Mutations of a nanobody against the antitoxin RelB

The target is the addiction module antitoxin RelB from the Parcubacteria group, or possibly one domain of it. The binding site is mostly helical, with some strand and loop residues near the N-terminus.

Target sequence: MEKCKITYHPKVFKIDIPRLKYLAKKILPIIYKKLSFYPETYGLPLRSPLKGYWKLRIGDYRIIYKIVDNEIRIQVIGHRREVYEIVKRRLGLI

Starting nanobody: QVQLQESGGGLVQPGGSLRLSCTASESLSNILSMGWYRQISGKERELVARIILVVNQLDYSDSVKGRFTITRDNTKNTVYLQMNSLKRGDTAVYYCNAWYYRRGGLYEIWGQGTQVTVSS

The predicted pose of the binder on its target:
């Protein structure tokens, strides 16, 4: 089992993580623990229009990512009520 | 307020090396991430390297992988960017960047920038 590299869409670092404020200290380690080795175990695949993307649940938050070889590309981190609209806009689907 | 003190820029020949330093005015335990962006003349500011301190992950842009190394010294509240095998295309203003925690918030701060010039 190979360790996956985690990368971030620029807006994740610029917008999403700052919006988490202090909670970033709790959420980021969980993302790394679960997705570095087990991205398909802890995540759930998404359907159209986000087919090919995955989600990880951490409490009321969702992490939307894509798996490309051994790279986990984080697209959005956000609250469950808004995350799907954010990812659709960020990816140009709406 | 957290402050960033940069040093280490200058003029160097192609193939040469420089080491940039960035010292935070507070403990790195209060900092989520710290690193460098650069602005090449006529282009937008781009990530060069950073440490996401809370998970100890190093991020490098593809253009510097294998040539640049970011490290930290917690006792000096400092991160270093070792730049080896420098190319003329690395000429830019390098800005130290950090995100720090304060009273439940997360805030971004930038250094003033350090010129790096690679020329014969």
């Amino acid at each position: 089992m190979e360790k996956c590299k985690i990368t971030y869409h620029p807006k994740v670092f610029k917008i999403d993580i700052p919006r988490l404020k202090y909670l970033a200290k709790k959420i980021l380690p969980i993302i790394y623990k679960k997705l570095s080795f087990y991205p398909e175990t802890y995540g759930l695949p998404l359907r159209s229009p986000l087919k090919g993307y995955w989600k990880l649940r951490i409490g009321d938050y969702r992490i939307i990512y894509k798996i490309v070889d051994n790279e986990i590309r984080i697209q959005v981190i956000g609250h469950r009520r808004e995350v799907y609209e954010i990812v659709k806009r960020r990816l140009g689907l709406i | 307020q957290v402050q960033l003190q940069e040093s280490g820029g200058g003029l160097v020949q192609p193939g040469g090396s420089l080491r940039l330093s960035c010292t935070a005015s507070e403990s790195l335990s209060n900092i989520l991430s710290m690193g460098w962006y650069r602005q090449i003349s006529g282009k937008e500011r781009e990530l060069v390297a950073r440490i996401i301190l809370v998970v100890n992950q190093l991020d490098y842009s593809d253009s510097v992988k294998g040539r640049f190394t970011i490290t930290r010294d917690n006792t000096k509240n400092t991160v270093y960017l070792q730049m080896n095998s420098l190319k003329r295309g690395d000429t830019a203003v390098y800005y130290c960047n950090a995100w720090y925690y304060r009273r439940g918030g997360l805030y971004e701060i930038w250094g003033q920038g350090t010129q790096v010039t690679v020329s014969s």

The site includes the target's helical F13, K14, I17, P18, Y22, A24, K25, L28, P29 and Y32, strand residues K5 and Y8, and loop residues K3 and K21. Both chains are numbered sequentially, without an antibody numbering scheme. All structures and binding effects here are computed, not measured. Mutations are always in the nanobody, and each mutant is compared with the reference, the best design up to that point.

W99Y changes a CDR3 tryptophan that rests against the target's F13 and P18. Predicted affinity is higher, and the mutant becomes the reference. The tyrosine keeps the P18 contact and hydrogen-bonds to the F13 backbone, although the binder's L32 and S33 loosen from F13. The gain probably comes from pairing an aromatic ring with a hydroxyl that can reach the target's main chain.

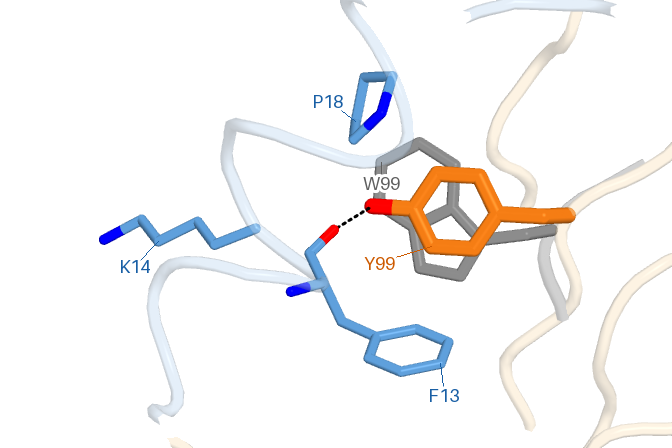
W99Y beside target F13, K14 and P18, with the old side chain gray, the new one orange and target residues blue. The close-ups each come from a single predicted structure, whose polar contacts are dashed; some don't hold up in repeat predictions, and the text doesn't count them.

R50L and I52M alter CDR2, where both original residues touch target F13 and I52 also meets Y8. The pair scores far below the reference and is dropped. The mutant cannot be placed reliably on the target. The fit around F13 may be disturbed, but neither mutation can be blamed alone.

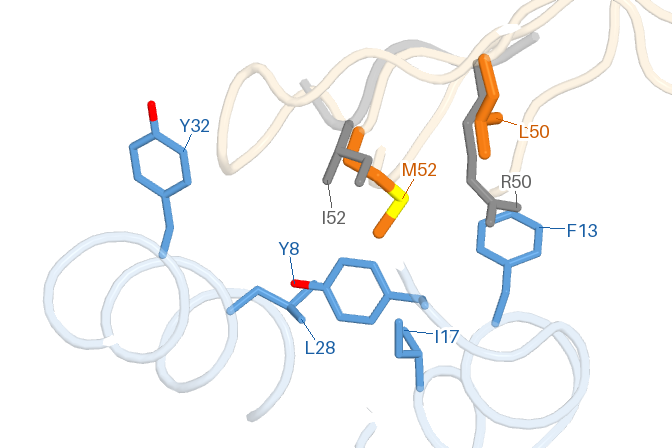
R50L and I52M with target Y8, F13, I17, L28 and Y32.

Y101F and R103G are both in CDR3. Y101 lies against target Y22 and K25 and hydrogen-bonds to the K25 backbone, while R103 has no lasting contact. This mutant comes out ahead in the prediction, and both mutations are carried forward. F101 keeps the nonpolar contacts without the hydroxyl, and G103 stays clear of the target. New backbone hydrogen bonds join binder G104 to target Y22 and binder L58 to target K5. Glycine may let the loop settle closer, though the two mutations' contributions cannot be separated.

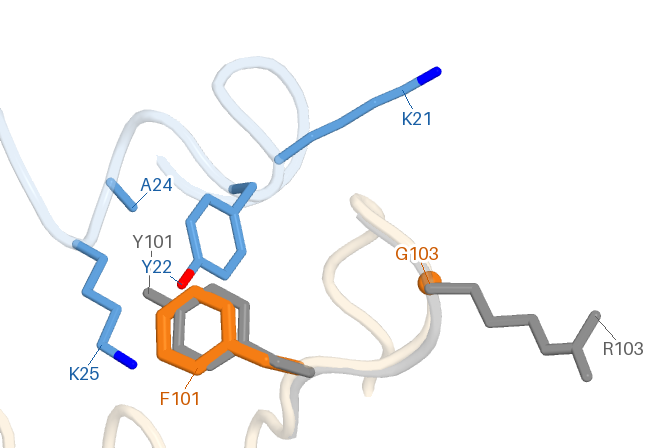
Y101F and R103G with target K21, Y22, A24 and K25.

D59E lengthens a CDR2 residue that only grazes target K5 and Y8, and F101L replaces the ring lying on Y22 and K25. Predicted affinity is about the same, so the reference stays. E59 touches target T7 and hydrogen-bonds to the Y8 backbone, and L101 keeps both of the ring's partners. An aromatic side chain may be dispensable at 101, unless the two mutations offset each other.

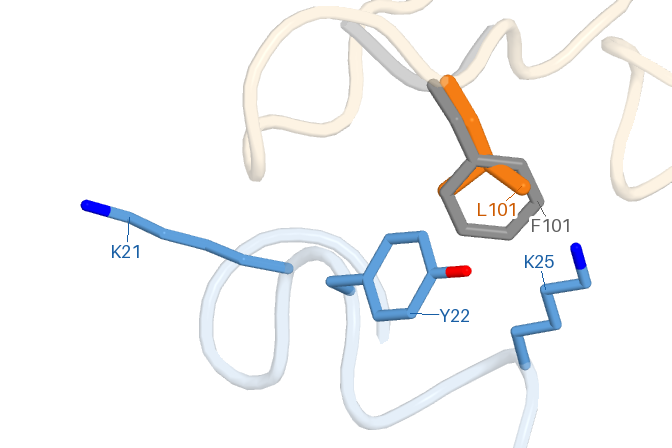
F101L with target K21, Y22 and K25.

V54I adds one carbon to a CDR2 valine touching target L28. The predicted effect is neutral, and valine is retained. Isoleucine meets the same leucine and finds no further partner, suggesting that either β-branched side chain serves.

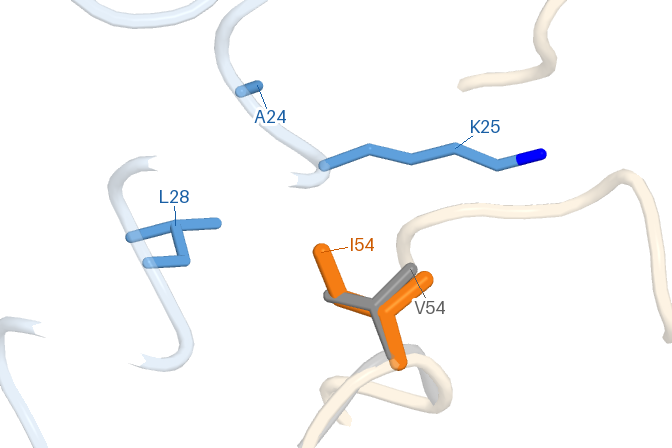
V54I with target A24, K25 and L28.

V54Y puts an aromatic ring in place of that valine on target L28. The mutant falls far behind in the prediction and is discarded. Tyrosine touches and hydrogen-bonds to target K25, but neither it nor binder V55 contacts L28. The ring seems too large for this spot, and its polar bond apparently cannot make up for the lost hydrophobic contacts.

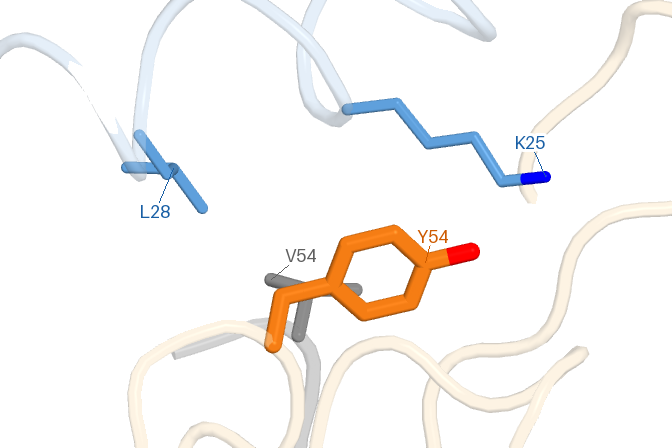
V54Y with target K25 and L28.

D59E, at the residue skimming target K5 and Y8, is next paired with F101W, at the ring on Y22 and K25. Predicted affinity is much lower, and neither is kept. W101 retains both partners and hydrogen-bonds to the target's K21 backbone, but the bond between binder G104 and target Y22 disappears. Since D59E is tolerated alongside leucine at 101, the tryptophan is the likely cause, perhaps because its bulk displaces the loop.

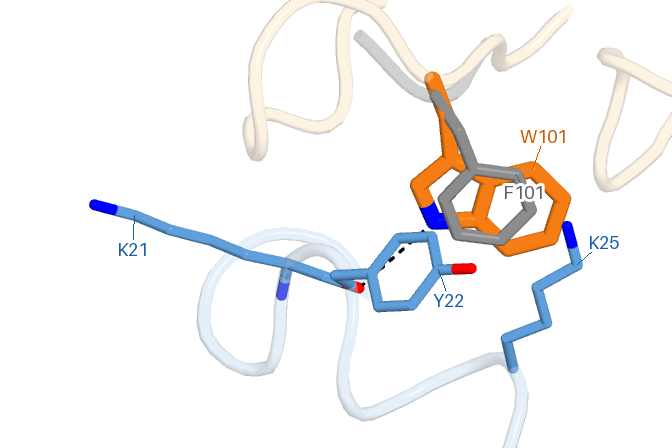
F101W with target K21, Y22 and K25.

S33M enlarges a CDR1 serine that only brushes target F13. The predicted effect is strongly negative, and serine stays. Methionine does reach F13, while binder V55 loses target L28. A long side chain here may shift the binder and spoil the fit elsewhere.

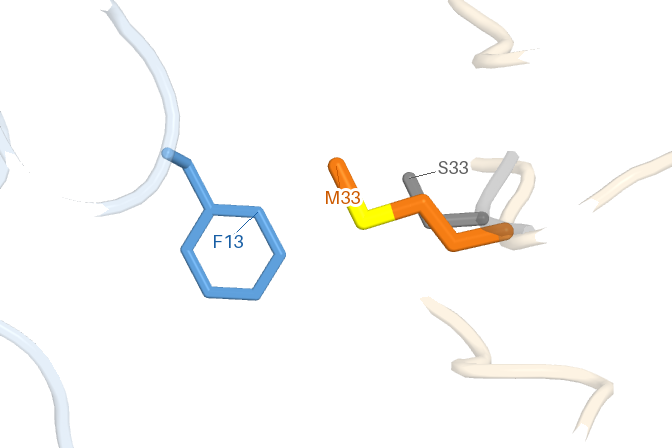
S33M with target F13.

L106R introduces a charge in CDR3, where leucine lies against target I17 and K21. It scores well below the reference and is not kept. The prediction yields no dependable binding mode. Arginine would plausibly suit neither the nonpolar I17 nor the positive K21.

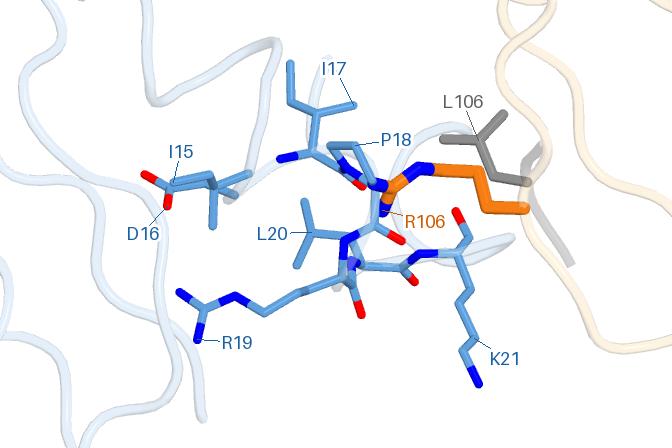
L106R, laid onto the earlier design's pose, with target residues I15 through K21.

L106F swaps the same leucine on target I17 and K21 for a larger hydrophobic residue. Predicted affinity drops sharply, so the reference is unchanged. Phenylalanine keeps both contacts and adds target P18, but binder G104 loses its backbone bond to Y22. Hydrophobicity alone seems insufficient, as the ring may push the loop out of position.

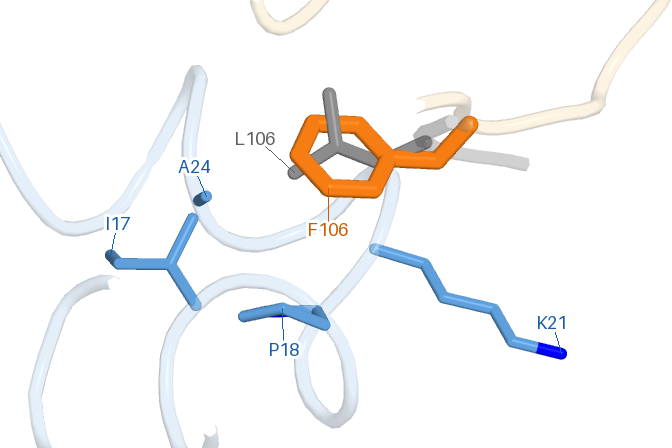
L106F with target I17, P18, K21 and A24.

L106W places a still larger ring at this contact with target I17 and K21. The mutant comes out far behind in the prediction and is set aside. Its position on the target is uncertain, which is consistent with limited room at 106.

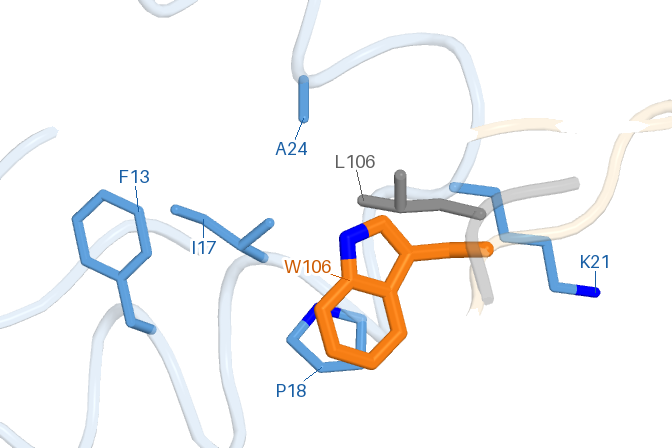
L106W with target F13, I17, P18, K21 and A24.

G104K adds a side chain to the CDR3 glycine whose backbone hydrogen-bonds to that of target Y22. The mutant scores above the reference and replaces it. The bond persists, but the lysine gains no partner, binder L58 loses its bond to target K5, and framework K65 sits near the like charge of K5. These contacts do not explain the gain. One possibility is that replacing glycine steadies the loop.

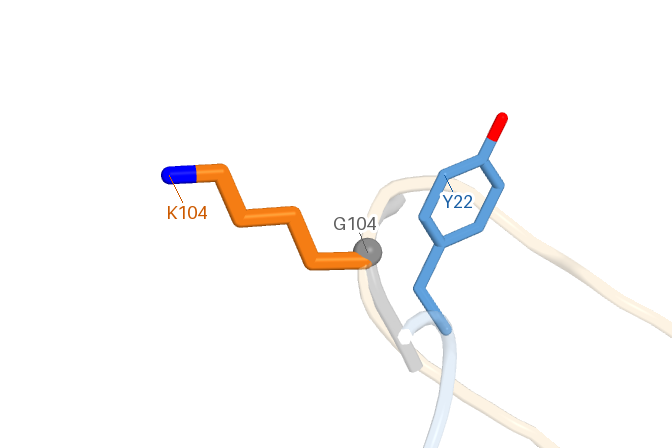
G104K with target Y22.

I52T and V54L change the CDR2 residues that touch target Y8 and F13, and target L28, respectively. Their predicted effect is strongly negative, and both are dropped. L54 reaches K25 and P29 as well as L28, but T52 loses Y8 and hardly meets F13, and binder L32 leaves target I17. The smaller, polar threonine may leave the aromatic pair poorly covered, although the leucine could also be responsible.

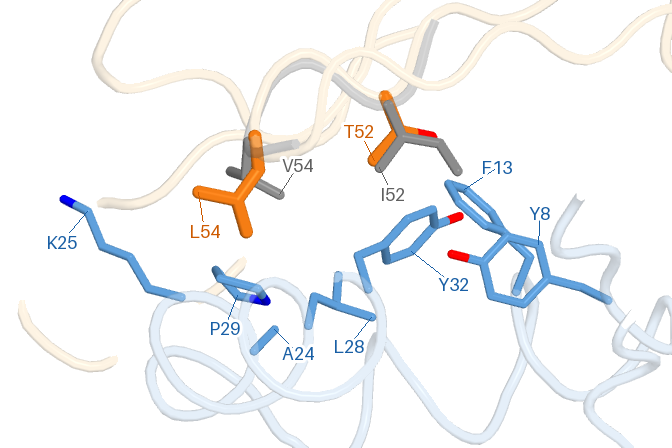
I52T and V54L with target Y8, F13, A24, K25, L28, P29 and Y32.

Y99V shortens the CDR3 residue that touches target F13 and P18 and bonds to the F13 backbone. Predicted affinity is far lower, so tyrosine remains. Valine makes no consistent contact, and binder L32 again loses target I17. Unlike tryptophan and tyrosine, valine appears too short to span the gap.

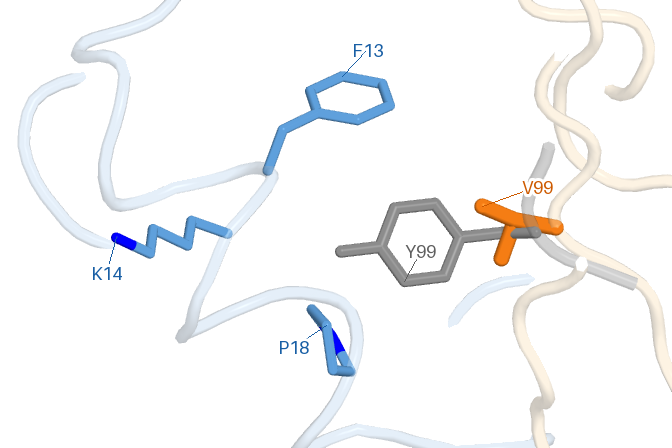
Y99V with target F13, K14 and P18.

L106D puts a short acidic residue in place of the leucine on target I17 and K21. It scores far below the reference and is not adopted. Aspartate forms no salt bridge with K21 or any other stable contact. Binder Y99 loses P18 and its bond to F13, and binder K104 loses its bond to Y22. The leucine thus seems to anchor much of CDR3.

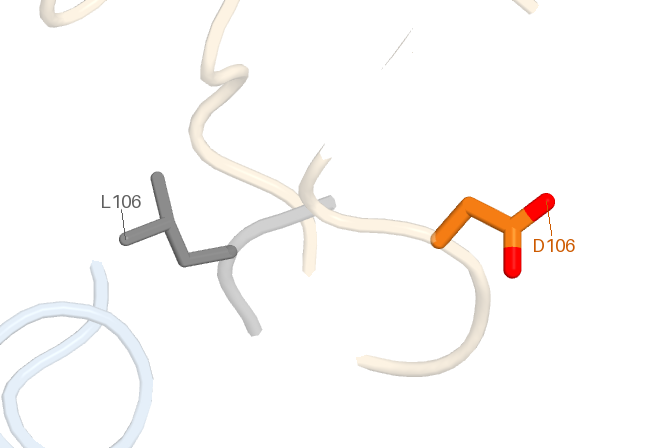
L106D, with the old binder laid onto the new pose and no target residue close enough to be drawn.

L32I moves the branch point of a CDR1 leucine that touches target I17 and L28. This mutant comes out well behind in the prediction, and leucine is kept. Isoleucine loses I17 and only skims target A24, K25 and L28, while binder V55 also loses L28. With size and hydrophobicity essentially unchanged, shape is the likely reason.

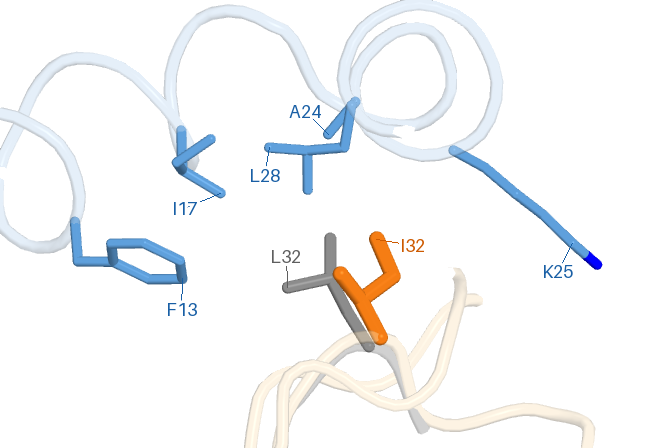
L32I with target F13, I17, A24, K25 and L28.

The best design overall carries W99Y, Y101F, R103G and G104K, all in CDR3. Its predicted affinity is much higher than that of the starting nanobody, and its interface is modelled with confidence.

Final nanobody: QVQLQESGGGLVQPGGSLRLSCTASESLSNILSMGWYRQISGKERELVARIILVVNQLDYSDSVKGRFTITRDNTKNTVYLQMNSLKRGDTAVYYCNAYYFRGKGLYEIWGQGTQVTVSS

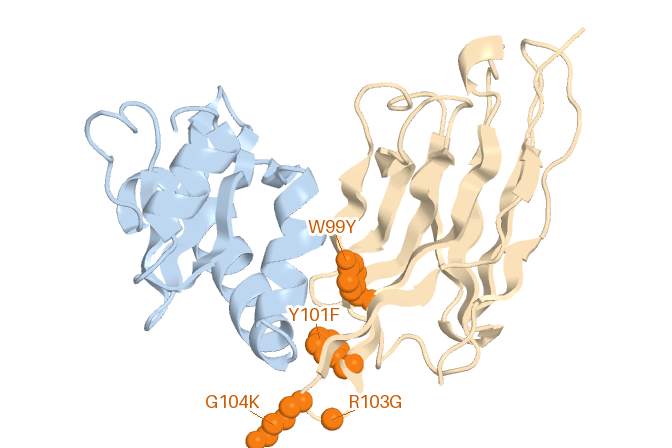
The final complex, with the target pale blue, the binder pale orange and side chains that differ from the start as orange spheres.

Against this target, the predictions favor closely fitted, largely nonpolar contacts along the helical surface. In CDR3, they favor tyrosine at 99 to touch target F13 and P18 and bond to the backbone, phenylalanine or possibly leucine at 101 against Y22 and K25, and leucine at 106 against I17 and K21. They also favor lysine over glycine at 104, in a loop that keeps its backbone bond to target Y22. In CDR1, leucine suits 32, between target I17 and L28, and a small serine suits 33. In CDR2, R50 and I52 are best left on target F13, with valine or isoleucine at 54 against L28, while V55 and Q57, neither of them varied, cover target Y32.

The predictions disfavor added bulk such as methionine at 33, tyrosine at 54 or tryptophan at 101, along with aromatic or charged residues at 106, a short side chain at 99 and isoleucine at 32. An extra contact or hydrogen bond tends not to pay when it comes at the expense of the surrounding fit.